Mutations in a nanobody against a SnoaL-like domain-containing protein

The target was a SnoaL-like domain-containing protein from Micrococcaceae: MTAETTTAARGVDADVEAIRRLTHEYSWAVDNARLDDIVALFAEDAEWDVTAFGMEVVRGTEAIRAFYTGLIENTTHRCHLALNHRIDVDGDTAAATVYIHAFVTTGDGRRDESLGYYADSYVRTSQGWKFQRRAAYPLLPAPPAPV

The starting nanobody, numbered sequentially like the target, was: EVQLLESGGGLVQAGDSLRLSCAASGRTDGISAMGWFRQAPGKEREFVAAINLIFRWKYYADSVKGRFTISRDNAKNTVYLQMNSLKPEDTAIYYCAADVGRPSVLPSRPEIYDYWGQGTQVTVSS

Structure prediction before any mutation:
Amino acid sequence: MTAETTTAARGVDADVEAIRRLTHEYSWAVDNARLDDIVALFAEDAEWDVTAFGMEVVRGTEAIRAFYTGLIENTTHRCHLALNHRIDVDGDTAAATVYIHAFVTTGDGRRDESLGYYADSYVRTSQGWKFQRRAAYPLLPAPPAPV
Amino acid sequence: EVQLLESGGGLVQAGDSLRLSCAASGRTDGISAMGWFRQAPGKEREFVAAINLIFRWKYYADSVKGRFTISRDNAKNTVYLQMNSLKPEDTAIYYCAADVGRPSVLPSRPEIYDYWGQGTQVTVSS
Repeated sequence: MTAETTTAARGVDADVEAIRRLTHEYSWAVDNARLDDIVALFAEDAEWDVTAFGMEVVRGTEAIRAFYTGLIENTTHRCHLALNHRIDVDGDTAAATVYIHAFVTTGDGRRDESLGYYADSYVRTSQGWKFQRRAAYPLLPAPPAPV
Repeated sequence: EVQLLESGGGLVQAGDSLRLSCAASGRTDGISAMGWFRQAPGKEREFVAAINLIFRWKYYADSVKGRFTISRDNAKNTVYLQMNSLKPEDTAIYYCAADVGRPSVLPSRPEIYDYWGQGTQVTVSS
């Protein structure tokens, strides 16, 4: 392995770790209702694709903030467990599949649980890696086909 | 092809309660959100409350939080607005609105709603 190849491999490993941390920071920020922190994890023109759950694609900072405001105002407790990351880095962009096990308690005390996965894309920015697109799919009994 | 009919308006005194109803008829199976707006004389129509029927999320204008409650009867395609602790500034024509298809997360914007009722008058005297 050449010195150039070793340096490139170390850069990819650092990027994989940074992206994994980004997805964990998302779960922490959502669970703890840190709205500004949630929004900051997305690129300004990012897409949060919840169409598998019947909503329009959520595009851009204002709409993403509105979505998470809705979630926070309509739940009292949240827990998002991001697991089984498959992350592929290609220069200044990356993609991942991430399993998500999520729990919420609604305002009326009902507990909801979901098992699914995220299909993510990421972009490197001057402020670090950010979500460019996140799409959520339910996973029971099998994951939906990619779009 | 969706028709919305509001009812339950009237004249009441400050501090009283009213319950508004909005019954949807016609091709209602595509309705994904329903909301309430109001318009006082000489003012722009303003958002009051909405319910997203996909996630069952409820949204309220700051001026009515804690006093008004939106709810829905799924079997009847009817949305209710329970208005408690009414004030003279709540005096307005109240309009029901419905969004068809996938709902937006910005329910306070009137332009996202495809269908509107004719309104019901609520008058709150001091």

All structures and outcomes were computed predictions, and none was confirmed by experiment.

Mutating leucine 106 to tyrosine in the nanobody's CDR3 made the predicted interaction much stronger. Leu106 had rested against target Ala66. Tyr106 lay against both Ala63 and Ala66 and hydrogen-bonded to the Ala63 backbone, probably because these small helix residues left room for a ring. This mutant became the parent sequence.

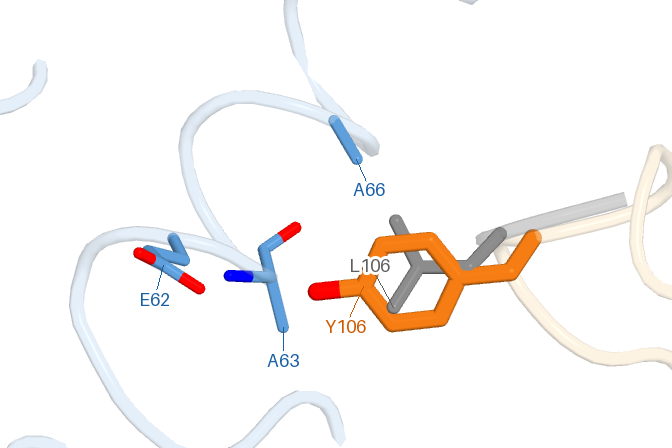
Leucine 106 (gray) to tyrosine (orange), with target Glu62, Ala63 and Ala66 in blue. These views use one predicted model apiece and draw its polar contacts as dashes; only those that persist from model to model count as bonds in the text.

Tryptophan 57 to isoleucine in CDR2, combined with proline 103 to isoleucine in CDR3, greatly reduced modelled engagement. Trp57 had covered target Phe67, Gly70, Leu71 and Asn74, and Pro103 had met target Met55. The mutant could not be placed reliably, and neither mutation could be blamed alone.

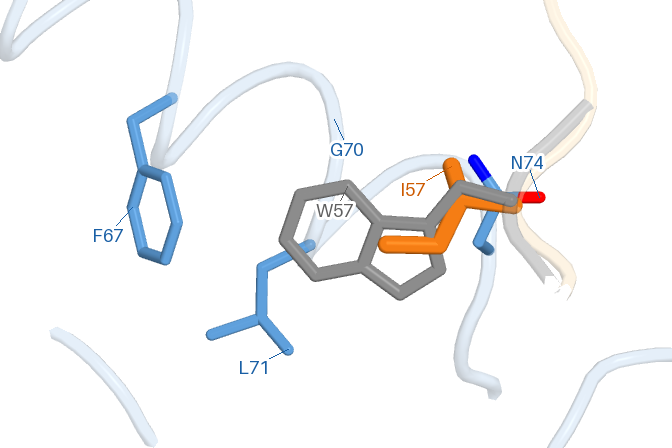
Tryptophan 57 to isoleucine, overlaid on the parent pose, with target Phe67, Gly70, Leu71 and Asn74.

The mutant carrying tyrosine 59 to alanine in CDR2 and proline 103 to tyrosine was expected to bind far less avidly than the parent sequence. Tyr59 had only grazed target Gly70. A large ring at 103 may have crowded target Met55, but no dependable binding geometry emerged to show this.

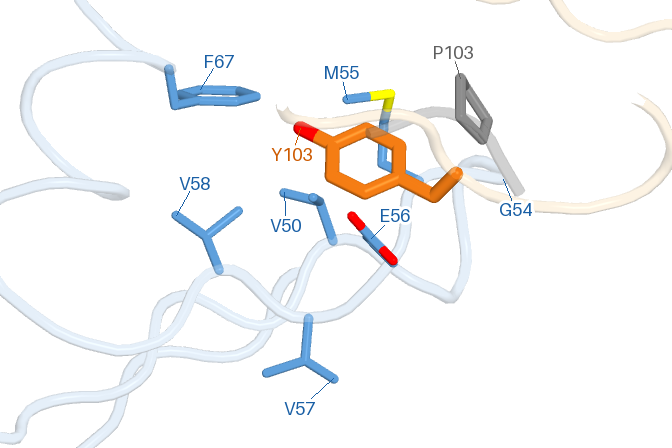
Proline 103 to tyrosine, overlaid on the parent pose, near target Gly54, Met55, Glu56 and Phe67.

For valine 105 to isoleucine in CDR3, predicted binding was down. Val105 had nestled against target Ala63, Ala66 and Phe67. Ile105 kept only Ala63 of these, although it gained a backbone hydrogen bond to target Glu56 and binder Ile54 reached target Met55. The longer side chain apparently fitted the helix less well.

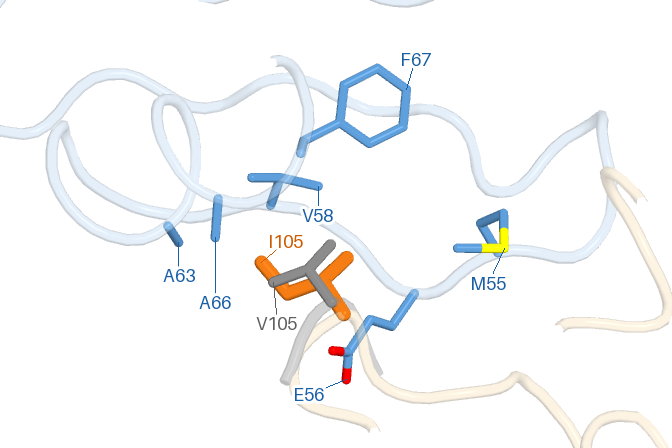
Valine 105 to isoleucine, with target Glu56, Ala63, Ala66 and Phe67.

Computed affinity after valine 105 to alanine stood below that of the parent sequence. Ala105 merely brushed the surface that valine had filled. With both a larger and a smaller residue faring worse, the site seemed selective for size, and valine stayed.

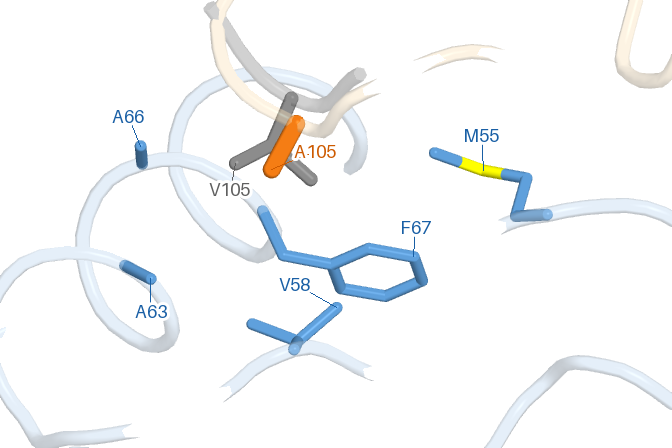
Valine 105 to alanine, with target Met55, Val58, Ala63, Ala66 and Phe67.

Once aspartate 99 to lysine and arginine 102 to proline were made in CDR3, the modelled interaction was strengthened. Asp99 had made no lasting contact, whereas Lys99 lightly touched target Glu56. Pro102 kept arginine's contacts with target Met55 and Glu56 but gave up Thr51 and Gly54. Binder Arg109 regained a salt bridge to target Glu62 seen in the starting design. Better charge matching or a stiffer loop could have helped, and both mutations entered the parent sequence.

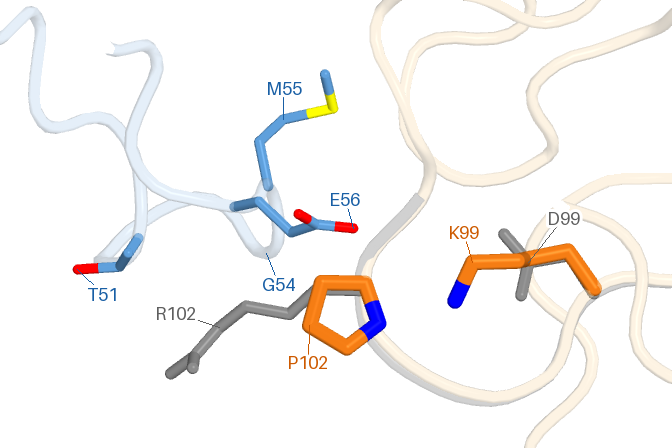
Aspartate 99 to lysine and arginine 102 to proline, with target Thr51, Gly54, Met55 and Glu56.

Relative to this parent sequence, changing tyrosine 106 back to leucine made the predicted interaction much weaker. The hydrogen bond and packing at target Ala63 disappeared, and leucine only skimmed Glu62 and Ala66. This supported a role for tyrosine as an anchor on the helix.

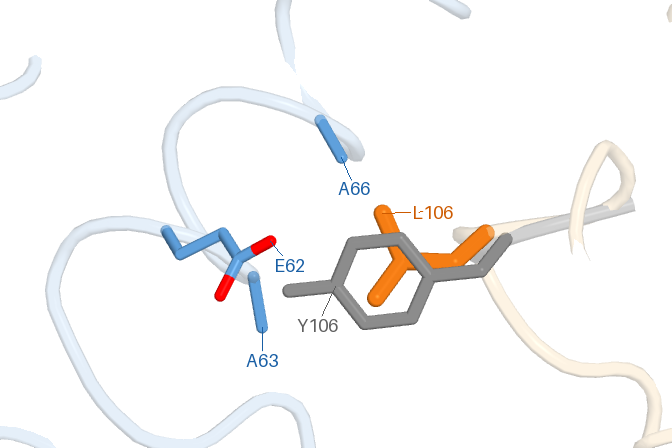
Tyrosine 106 to leucine, with target Glu62, Ala63 and Ala66.

The effect of phenylalanine 55 to tyrosine in CDR2 was to reduce computed engagement. Both rings sat against target Phe53, Met55 and Phe67, so the contacts did not explain the loss. Burying a hydroxyl among these nonpolar side chains may have been costly.

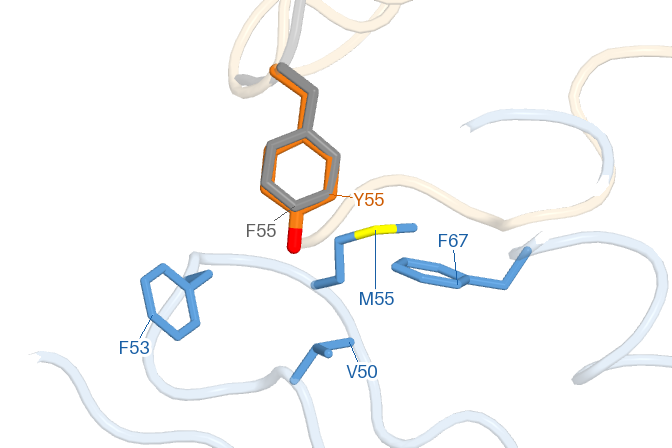
Phenylalanine 55 to tyrosine, with target Val50, Phe53, Met55 and Phe67.

The CDR2 mutant isoleucine 54 to leucine was expected to bind about as well as the parent sequence. Ile54 had been in faint contact with target Phe53, while Leu54 settled against Gly54. Either branching pattern seemed acceptable, and isoleucine was retained.

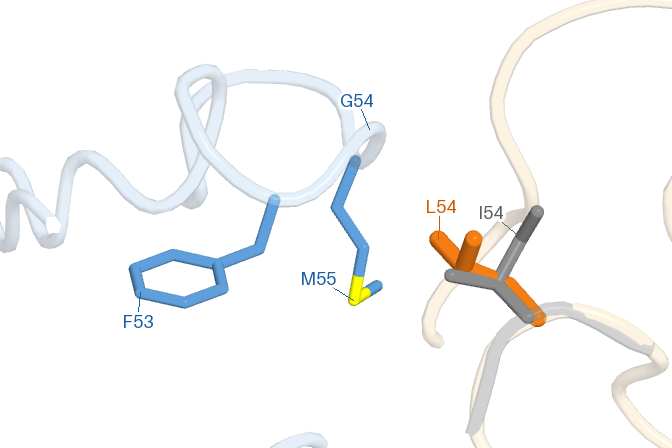
Isoleucine 54 to leucine, with target Phe53, Gly54 and Met55.

With arginine 56 to leucine and tyrosine 59 to isoleucine, both in CDR2, predicted binding was down. Leu56 removed a positive charge near target Arg110 but made only glancing contact with it and Asn74. Ile59 grazed target Gly70, as tyrosine had, and also Asn74. Relieving repulsion would ordinarily help, so the contacts left this result unexplained.

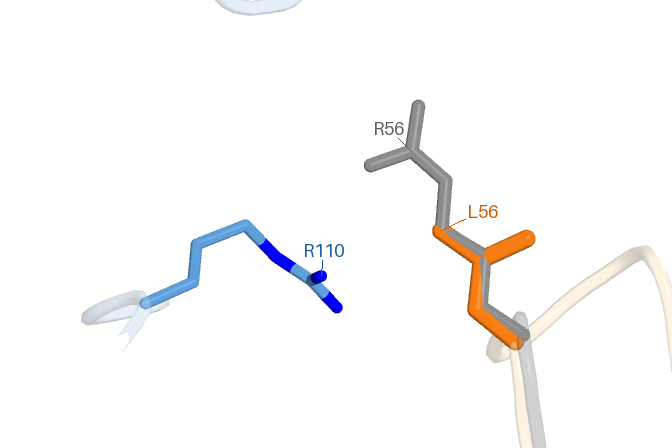
Arginine 56 to leucine, with target Arg110.

Modelled affinity after tryptophan 57 to histidine stood far below that of the parent sequence. The mutant had no reliable position on the target. The smaller, more polar ring probably could not replace tryptophan's broad coverage of the target helix from Phe67 to Asn74.

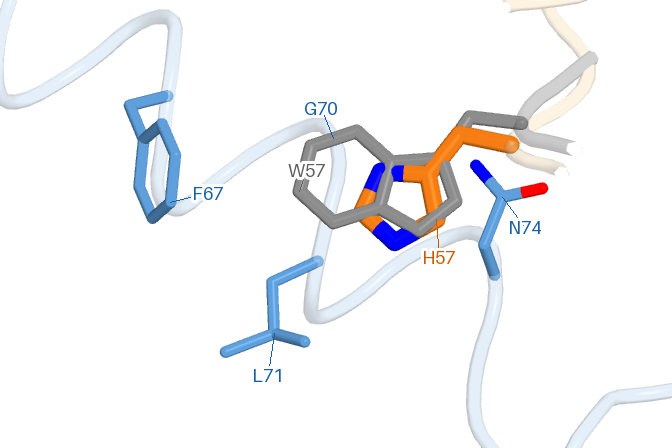
Tryptophan 57 to histidine, with target Phe67, Gly70, Leu71 and Asn74.

Once proline 103 was mutated to alanine, the predicted interaction was strengthened. Ala103 still leaned on target Met55, and its backbone now hydrogen-bonded to those of Gly54 and Glu56. Unlike proline, alanine has an amide hydrogen to donate, which plausibly helped the loops pair. Binder Ile54 also closed against target Gly54 and Met55, and Lys99 formed a salt bridge with target Glu56. The mutation was carried forward.

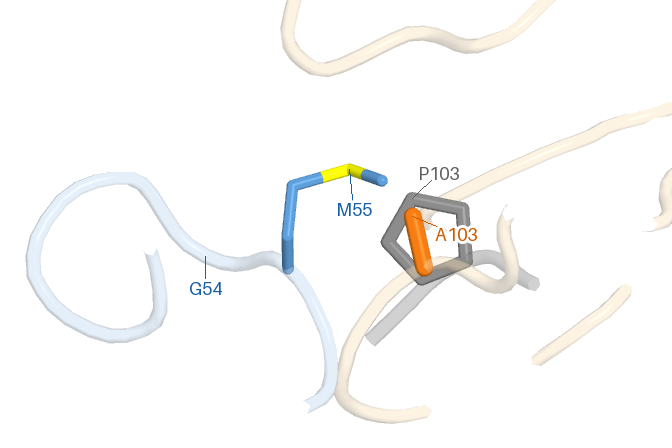
Proline 103 to alanine, with target Gly54 and Met55.

Relative to the new parent sequence, alanine 103 to methionine with tyrosine 106 to isoleucine made the computed interaction much weaker. Met103 preserved alanine's contacts, but Ile106 lost target Ala63 and scarcely reached Ala66. Binder Ile54 and Pro102 lost their packing against target Met55, and the Lys99 salt bridge broke. Added contacts from framework Lys65 to target Glu73 and from Val105 to target Met55 did not compensate. The earlier leucine reversion pointed to the loss of tyrosine, though methionine may have contributed.

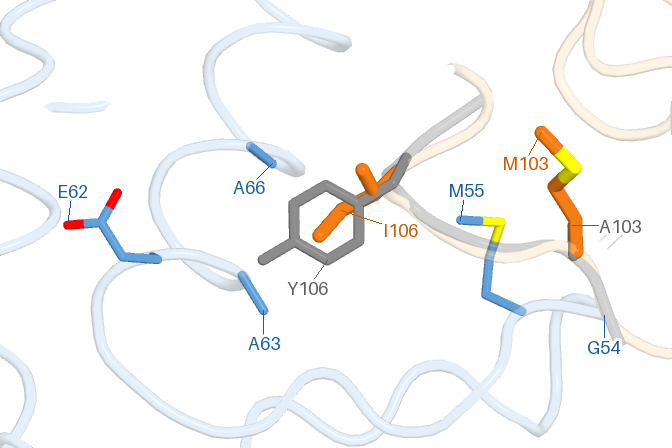
Alanine 103 to methionine and tyrosine 106 to isoleucine, with target Gly54, Met55, Ala63 and Ala66.

Tyrosine 59 to phenylalanine left modelled engagement comparable to that of the parent sequence. Phe59 sat more fully against target Gly70, but neither this contact nor the hydroxyl appeared to matter much. Tyrosine was kept.

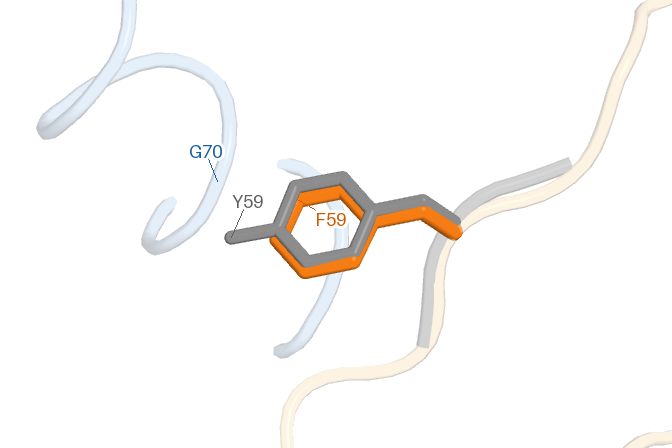
Tyrosine 59 to phenylalanine, with target Gly70.

The CDR2 mutant lysine 58 to leucine was expected to bind much as the parent sequence did. Both residues hydrogen-bonded to target Asn74 through their backbone, which probably explained the tolerance. The mutation was not adopted.

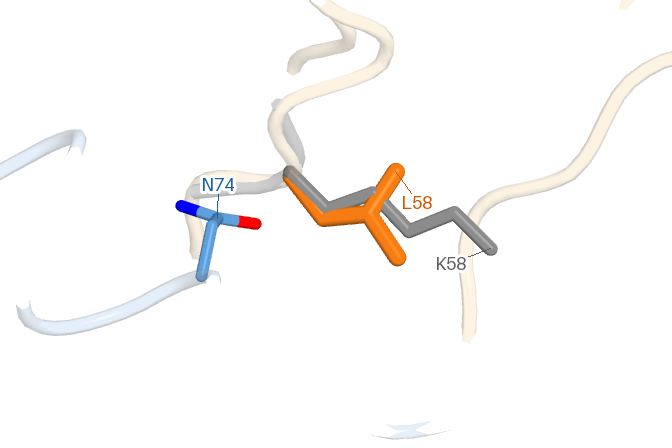
Lysine 58 to leucine, with target Asn74.

For tryptophan 57 to glutamate, predicted binding was sharply down. As with the other replacements of Trp57, no trustworthy complex emerged. A short, charged side chain presumably suited target Phe67 and Leu71 poorly.

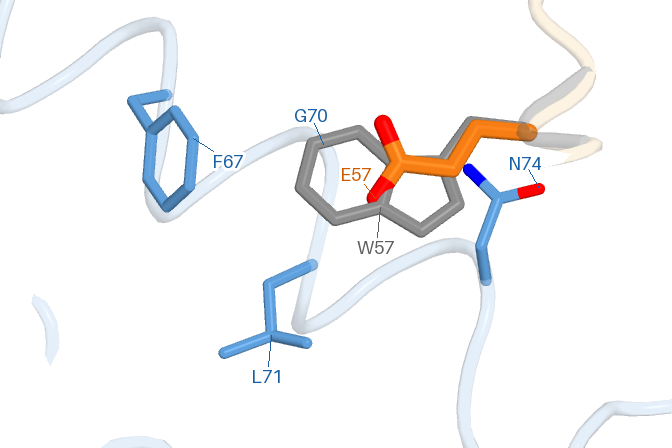
Tryptophan 57 to glutamate, overlaid on the parent pose, with target Phe67, Gly70, Leu71 and Asn74.

Computed affinity after proline 102 to serine and arginine 109 to lysine, both in CDR3, stood about level with that of the parent sequence. Ser102 maintained the contacts with target Met55 and Glu56. Lys109 lost the salt bridge to target Glu62, and Val105 lost its packing against target Val58. Neither that bridge nor proline's rigidity appeared essential, and the parent sequence remained unchanged.

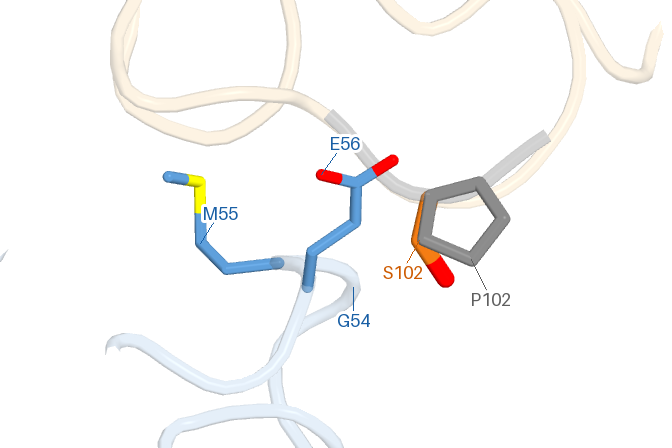
Proline 102 to serine, with target Gly54, Met55 and Glu56.

The best design combined aspartate 99 to lysine, arginine 102 to proline, proline 103 to alanine and leucine 106 to tyrosine. Its interface was modelled with confidence, and its predicted binding was far better than at the start. Its sequence was: EVQLLESGGGLVQAGDSLRLSCAASGRTDGISAMGWFRQAPGKEREFVAAINLIFRWKYYADSVKGRFTISRDNAKNTVYLQMNSLKPEDTAIYYCAAKVGPASVYPSRPEIYDYWGQGTQVTVSS

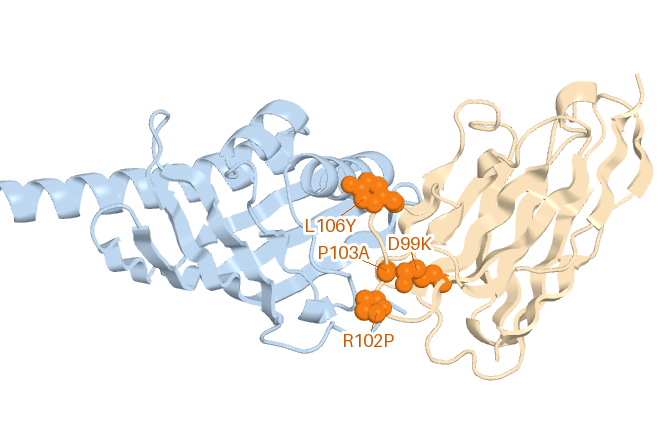
The final complex, with the target pale blue, the nanobody pale orange and the mutated side chains as orange spheres.

Overall, the predictions favored three aromatic anchors on the binder: Trp57 across target Phe67, Gly70, Leu71 and Asn74, Phe55 against target Phe53, Met55 and Phe67, and Tyr106 on target Ala63 and Ala66. They also preferred valine's size at 105 and an alanine at 103 whose backbone could pair with the target loop at Gly54 and Glu56. Lys99 complemented target Glu56, although its benefit was never separated from that of Pro102. Binder positions 54, 58, 102 and 109 tolerated the alternatives tried, and 59 accepted phenylalanine. The predictions argued against smaller residues at 57 or 106, a hydroxyl on Phe55, resizing Val105, and proline at 103. Bulky residues at 103 and nonaromatic ones at 59 remained suspect, having fared badly only alongside other mutations.